Engineer: What is the target?

Analyst: A putative Se/S carrier protein-like domain-containing protein from Photobacterium, possibly just one domain of it. The site combines a helical face with nearby strands and loops.

Engineer: The target sequence is: MEDSVTYIITFNSSHQALKAESKLKKAALLPKLISSPRAISSKCGFCIALEKCDWPNMTDTLKQLNVEYTHLYTRKLLNGVKHYDQQD

The starting binder, a nanobody, is: QVQLQESGGGSVQAGGSLRLSCVASGSIFGIAITDWYRQAPGKQRELVAGISSSGRINYGDFVKGRFTISRDNAKNTVYLQMDSLKPEDTAVYYCAAVQEVGDDIFETYWGHGTQVTVSS

Structure prediction before any mutation:
Amino acid sequence: MEDSVTYIITFNSSHQALKAESKLKKAALLPKLISSPRAISSKCGFCIALEKCDWPNMTDTLKQLNVEYTHLYTRKLLNGVKHYDQQD
Amino acid sequence: QVQLQESGGGSVQAGGSLRLSCVASGSIFGIAITDWYRQAPGKQRELVAGISSSGRINYGDFVKGRFTISRDNAKNTVYLQMDSLKPEDTAVYYCAAVQEVGDDIFETYWGHGTQVTVSS
């Protein structure tokens, strides 16, 4: 079980990002609105970061919460370098 | 319920600067993000920059350090300082604000736009 996996959620618009943030807060997932990383191509300049890594399938969780988004990534630090893996 | 008014557009030669303003008025409580977009004729609207209520800032990839977004909360104004302008920056520039108006309910408001024209 990994407690330190960071999920990055991308969106088409600031509207979509803010609505997603609201739904994730209600689910107690502790979302953080961040600037989109340069390594991720996104039409929206804001993304959501989630630090909870004990969820077995975040894609299913987002679907259950009816969260609209574009892509889901994981971010890991390897030797101080960020690595992003698309999960959907 | 929210009115956005852009200003500061105009004509400038390549290499010049302009400062755009977006003034918000009306029932402005709960504005969470303000973005600048631009649209050139025959092209899709594209994100230029955004600023959140917590002060997080982003820029479109094409900006490459040439533009700076900022906010003056006392004046309910978001600025876009545009330096080192190029002919390809010619477009109508719009501000957009996303407001939380209810529980999980958001509204997006758009200004009328301001023309920026950059001559070579």
């Amino acid at each position: 079980m990994e407690d330190s996996v960071t999920y990055i959620i991308t969106f088409n618009s600031s509207h979509q990002a803010l609505k997603a943030e609201s739904k994730l807060k209600k689910a107690a997932l502790l979302p953080k609105l961040i600037s989109s990383p340069r390594a991720i191509s996104s039409k929206c300049g804001f993304c959501i970061a989630l630090e909870k890594c004990d969820w077995p399938n975040m894609t299913d969780t987002l679907k259950q919460l009816n969260v609209e988004y574009t892509h889901l990534y994981t971010r890991k630090l390897l030797n101080g370098v960020k690595h992003y893996d698309q999960q959907d | 319920q929210v009115q956005l008014q852009e200003s500061g557009g105009g004509s400038v030669q390549a290499g010049g600067s302009l400062r755009l303003s977006c003034v918000a008025s009306g029932s402005i409580f709960g504005i969470a993000i303000t973005d600048w977009y631009r649209q050139a004729p025959g092209k899709q609207r594209e994100l230029v920059a955004g600023i959140s209520s917590s002060g997080r800032i982003n820029y479109g990839d094409f900006v490459k350090g040439r533009f700076t977004i900022s906010r003056d909360n006392a004046k309910n104004t978001v600025y876009l300082q545009m330096d080192s302008l190029k002919p390809e920056d010619t477009a109508v520039y719009y501000c957009a604000a996303v407001q939380e108006v209810g529980d999980d309910i958001f509204e997006t408001y758009w200004g009328h736009g301001t023309q920026v024209t950059v001559s070579s």

How do they meet?

Analyst: Every structure and outcome here is a computer prediction, with no lab measurement behind it. Numbering is sequential along each chain, not by an antibody scheme. The binder's CDR3 lies along the target's helical face from Ser14 to Lys26, CDR2 meets target Leu33 to Ser35, Gly45 and Phe46, and CDR1 bridges the two areas.

Engineer: Binder Ala32, in CDR1, packs against target Leu18. Is p.Ala32Phe an improvement over the starting design?

Analyst: No, it's predicted to be a large step backward. No reliable bound arrangement emerges, so there are no new contacts to read. A rigid aromatic ring may simply not fit there.

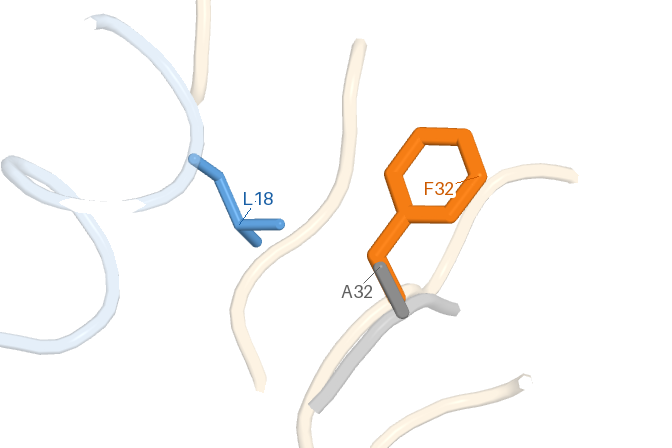
The p.Ala32Phe replacement beside target Leu18, with the old side chain gray, the new one orange and target residues blue. The close-ups each come from a single predicted structure, whose polar contacts are dashed; the text goes by what most predictions agree on, which may be fewer bonds.

Engineer: In CDR2, Asn58 hydrogen-bonds to the backbone of target Gly45 and rests against Gly45 and Phe46. Rank p.Asn58Tyr against the running best, still the starting design: which binds more strongly?

Analyst: Neither; they look equivalent in the prediction, so Asn58 stays. Tyrosine loses the hydrogen bond and lies against target Ser36 and Gly45. Binder Tyr59 gains a backbone hydrogen bond and Asp61 a salt bridge, both with target Arg38, which may compensate.

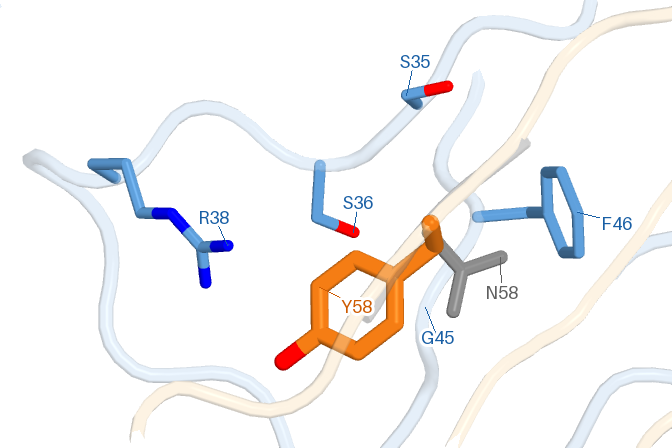
The p.Asn58Tyr replacement with target Ser35, Ser36, Arg38, Gly45 and Phe46.

Engineer: Phe106, in CDR3, sits against target His15, Leu18, Lys19 and Ser22. Will the target be bound less tightly after p.Phe106Trp?

Analyst: Yes, less tightly, by the prediction. Tryptophan keeps the other contacts but leaves target Ser22, and binder Asp104 loses its hydrogen bond to that serine. The larger ring probably sits less well on the helix.

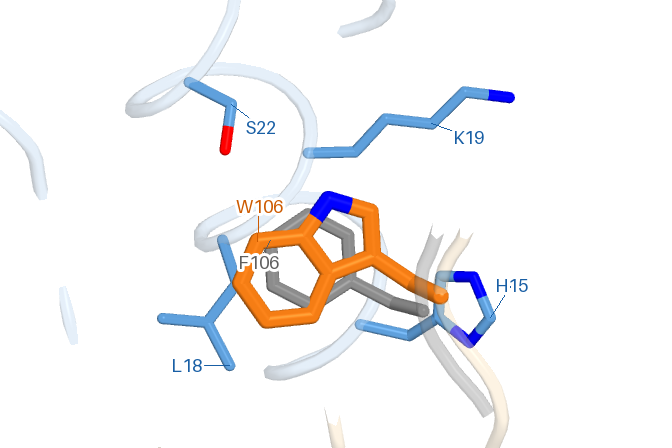
The p.Phe106Trp replacement with target His15, Leu18, Lys19 and Ser22.

Engineer: At that same helix contact, is p.Phe106Tyr an improvement?

Analyst: No, it's a predicted step backward. Tyrosine adds a hydrogen bond to the backbone of target Leu18 but also leaves Ser22, while binder Asn58 loses its bond to target Gly45. The spot seems sized for phenylalanine, which stays.

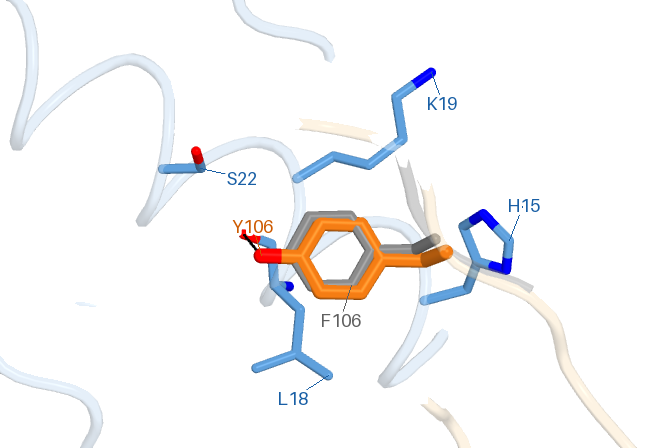
The p.Phe106Tyr replacement with target His15, Leu18, Lys19 and Ser22.

Engineer: Ile51, in CDR2, only grazes target Phe46. How does p.Ile51Leu rank against the running best?

Analyst: The running best is predicted to bind far more strongly. Leucine grazes the same residue, so contacts don't explain it. Isoleucine's branching close to the backbone may help support CDR2.

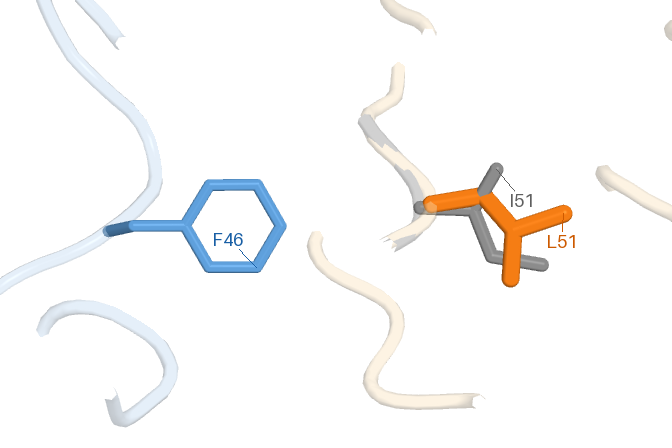
The p.Ile51Leu replacement near target Phe46.

Engineer: Glu100, in CDR3, has no lasting contact with the target. Will binding be looser after p.Glu100Arg?

Analyst: No, it's predicted to be tighter, and this variant becomes the running best. Arginine hydrogen-bonds to target Ser22, and binder Asp61 gains a salt bridge with target Arg38. The longer reach may help; simple charge attraction is an unlikely reason, since that helix carries several lysines.

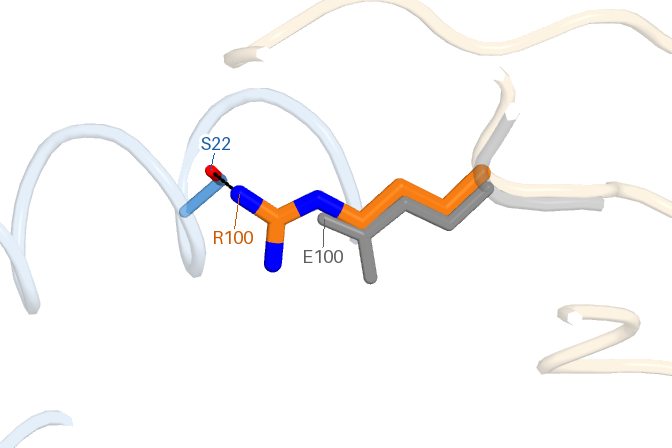
The p.Glu100Arg replacement with target Ser22.

Engineer: Nearby, binder Gly102 also makes no steady contact. With Arg100 in place, is p.Gly102Ala an improvement?

Analyst: No, it's computed to be on par, so glycine stays. Alanine doesn't engage the target either, and the loop apparently tolerates the methyl group.

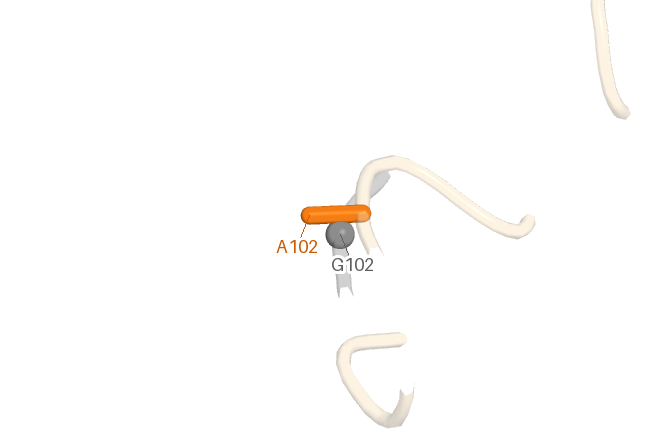
The p.Gly102Ala replacement, with no target residue close enough to be drawn.

Engineer: Asp103, in CDR3, forms a salt bridge with target Lys26. Which binds more strongly, p.Asp103His or the running best?

Analyst: The running best, according to the prediction. The salt bridge gives way to a backbone hydrogen bond with target Ser22, and binder Arg56 comes off target Ile34. The imidazole ring may suit this loop position poorly, though the contacts don't establish the cause.

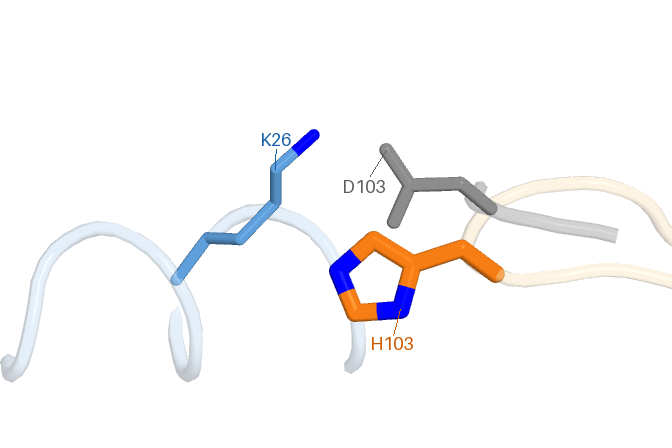
The p.Asp103His replacement with target Lys26.

Engineer: Back to binder Asn58, against target Gly45 and Phe46. Will the target be held less tightly after p.Asn58Leu?

Analyst: Yes, the expected binding is weaker. Leucine touches target Ser35, Gly45 and Phe46 but cannot make the side-chain hydrogen bond. Binder Ser52 also leaves target Phe46, and binder Arg56 leaves target Ile34. Unlike tyrosine, leucine seems to bring no compensating polar contacts.

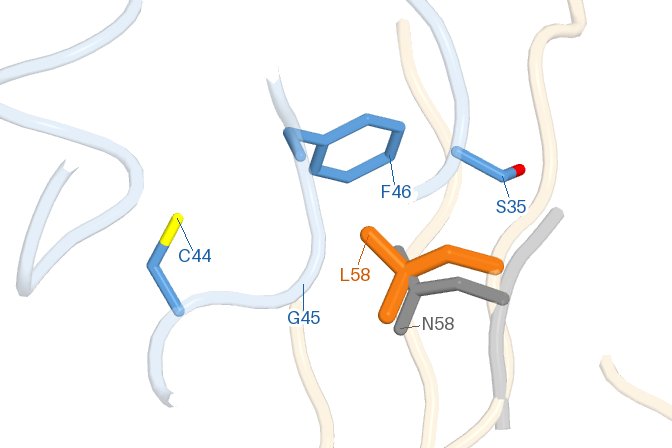
The p.Asn58Leu replacement with target Ser35, Cys44, Gly45 and Phe46.

Engineer: Ile33, in CDR1, nestles against target Ser14, Leu18 and Phe46. Is p.Ile33Arg an improvement?

Analyst: No, it's a large predicted step backward, and the model finds no convincing way to dock it. A long, charged side chain is probably hard to bury in this mostly hydrophobic patch.

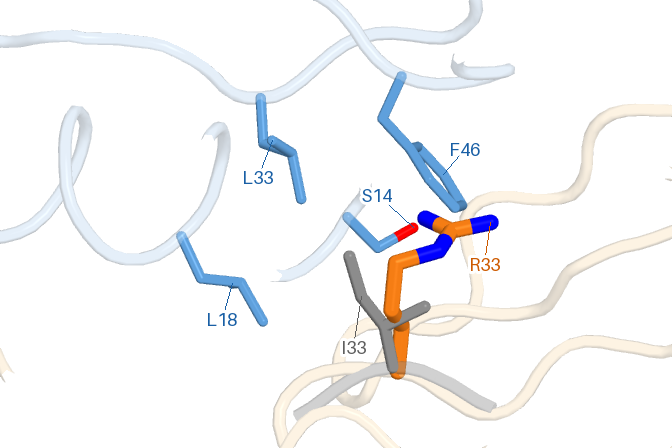
The p.Ile33Arg variant laid onto the earlier design's pose, with target Ser14, Leu18, Leu33 and Phe46.

Engineer: Binder Asp103 still pairs with target Lys26. How does p.Asp103Glu rank?

Analyst: It looks equivalent to the running best in the prediction and isn't kept. Glutamate preserves the salt bridge and adds a backbone hydrogen bond to target Ser22, while binder Phe106 loses one to target His15. The flexible lysine can presumably meet either acid.

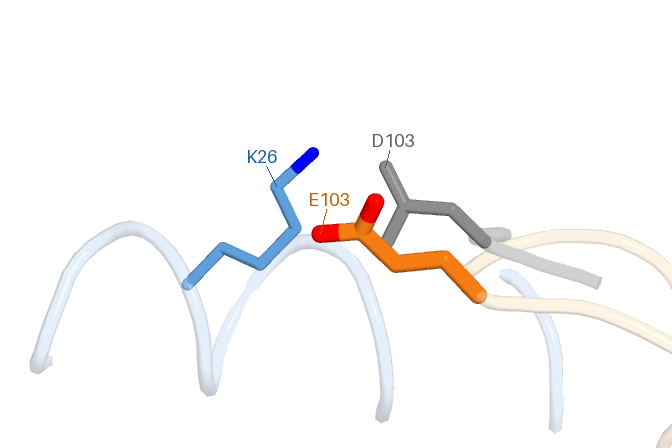
The p.Asp103Glu replacement with target Lys26.

Engineer: Tyr59, in CDR2, hydrogen-bonds through its backbone to target Arg38. Does p.Tyr59Phe loosen binding?

Analyst: No, predicted binding is about equally tight, and tyrosine stays. Phenylalanine makes no steady contact, and binder Asp61 loses its salt bridge to target Arg38. Those links to Arg38 therefore seem to contribute little.

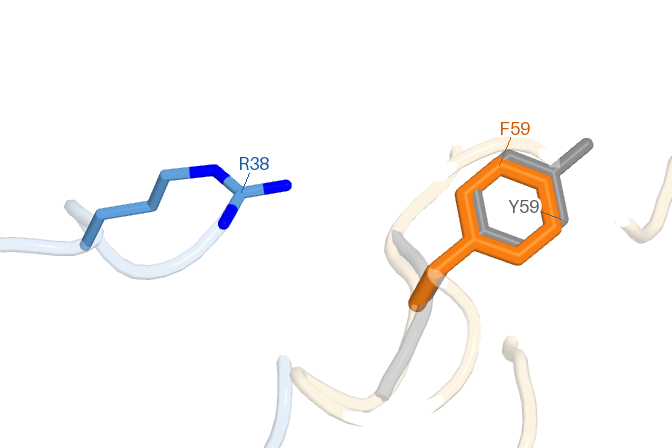
The p.Tyr59Phe replacement with target Arg38.

Engineer: Arg56, in CDR2, hydrogen-bonds to the backbone of target Leu33 and leans on Ile34. Is p.Arg56Ile an improvement?

Analyst: Yes, a predicted improvement, and it joins Arg100 in the running best. Isoleucine packs against target Leu33, Ile34, Ser35 and Phe46. Covering this largely nonpolar surface appears to outweigh losing arginine's hydrogen bond, along with the backbone bonds from binder Ile57 to target Ser35 and binder Phe106 to target His15.

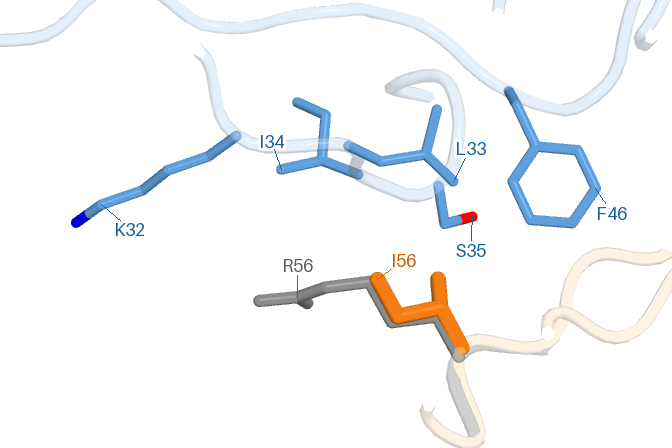
The p.Arg56Ile replacement with target Lys32, Leu33, Ile34, Ser35 and Phe46.

Engineer: Binder Ala32 still touches target Leu18. Rank p.Ala32Leu against the new running best.

Analyst: Their predicted binding is much the same, so alanine stays. Leucine keeps that contact, while binder Arg100 loses its hydrogen bond to target Ser22, so that bond alone may not explain arginine's benefit. Position 32 seems to accept a flexible aliphatic chain, although it rejected phenylalanine in the starting design.

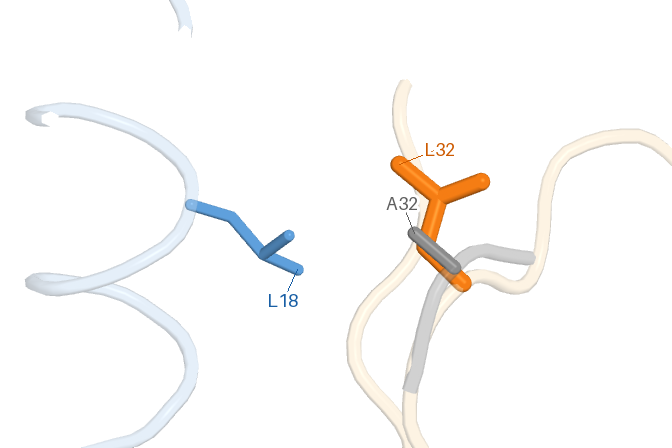
The p.Ala32Leu replacement with target Leu18.

Engineer: Ser52, in CDR2, rests on target Phe46. Will the target be bound less tightly after p.Ser52Pro?

Analyst: Yes, far less tightly in the prediction. Proline keeps that contact and binder Leu47 reaches target Cys44, but binder Ile56 pulls away from target Ile34, Ser35 and Phe46. Proline's constrained backbone probably distorts CDR2.

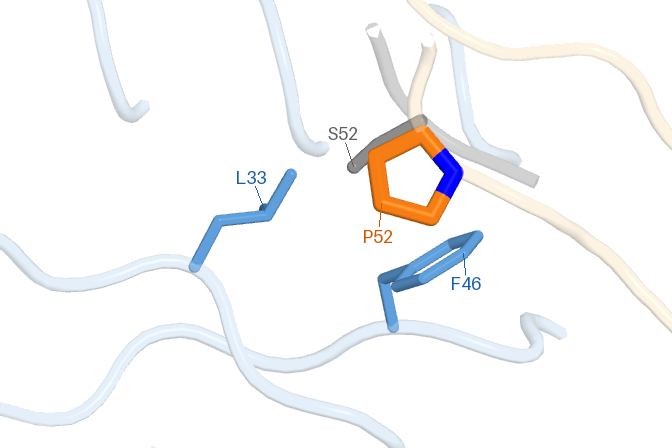
The p.Ser52Pro replacement with target Leu33 and Phe46.

Engineer: Binder Asp103 now both packs against target Lys26 and forms a salt bridge with it. Is p.Asp103Gln an improvement?

Analyst: No, it's predicted to be on par, and aspartate stays. Glutamine trades those contacts for a backbone hydrogen bond to target Ser22. The salt bridge thus looks dispensable here, and histidine's earlier cost may have more to do with its ring than with the missing charge.

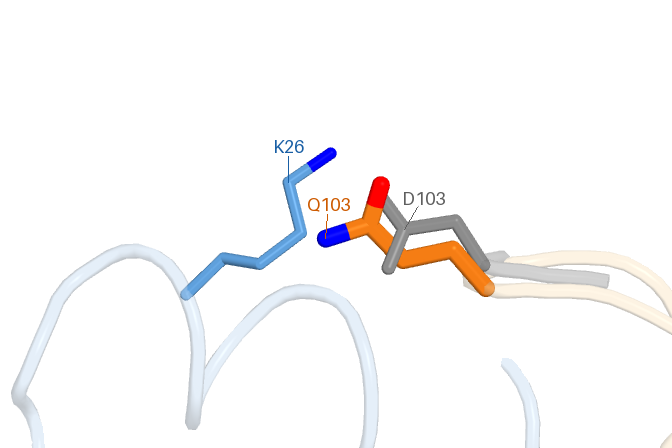
The p.Asp103Gln replacement with target Lys26.

Engineer: Which design is best overall?

Analyst: The one carrying p.Arg56Ile + p.Glu100Arg. It is predicted to bind far better than the start, with a confidently modelled interface. Its sequence is: QVQLQESGGGSVQAGGSLRLSCVASGSIFGIAITDWYRQAPGKQRELVAGISSSGIINYGDFVKGRFTISRDNAKNTVYLQMDSLKPEDTAVYYCAAVQRVGDDIFETYWGHGTQVTVSS

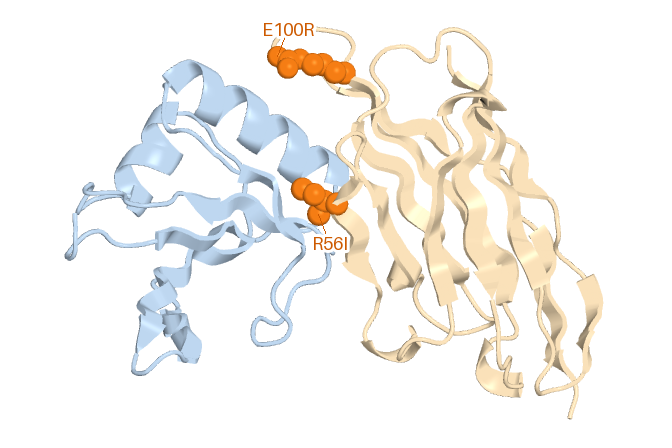
The whole final complex, with the target pale blue, the binder pale orange and the side chains of p.Arg56Ile + p.Glu100Arg as orange spheres.

Engineer: What does this target want from a binder?

Analyst: The predictions favor hydrophobic side chains of matching shape: binder Ile33 between target Leu18 and Phe46, Ile56 over the target's strands, and Phe106 on its helix. Around these, they favor arginine at binder position 100 and retaining Asn58 against the backbone of target Gly45, although tyrosine is tolerated there. Binder Asp35, Val98, Asp104 and Thr108 also contact the helix, but no variant tests them.

Binder position 32 accepts alanine or leucine, and 103 accepts aspartate, glutamate or glutamine. The predictions argue against phenylalanine at 32, arginine at 33, leucine at 58, histidine at 103 and larger aromatics at 106. They also favor leaving binder Ile51 and Ser52 alone, since these probably shape CDR2 despite touching little of the target.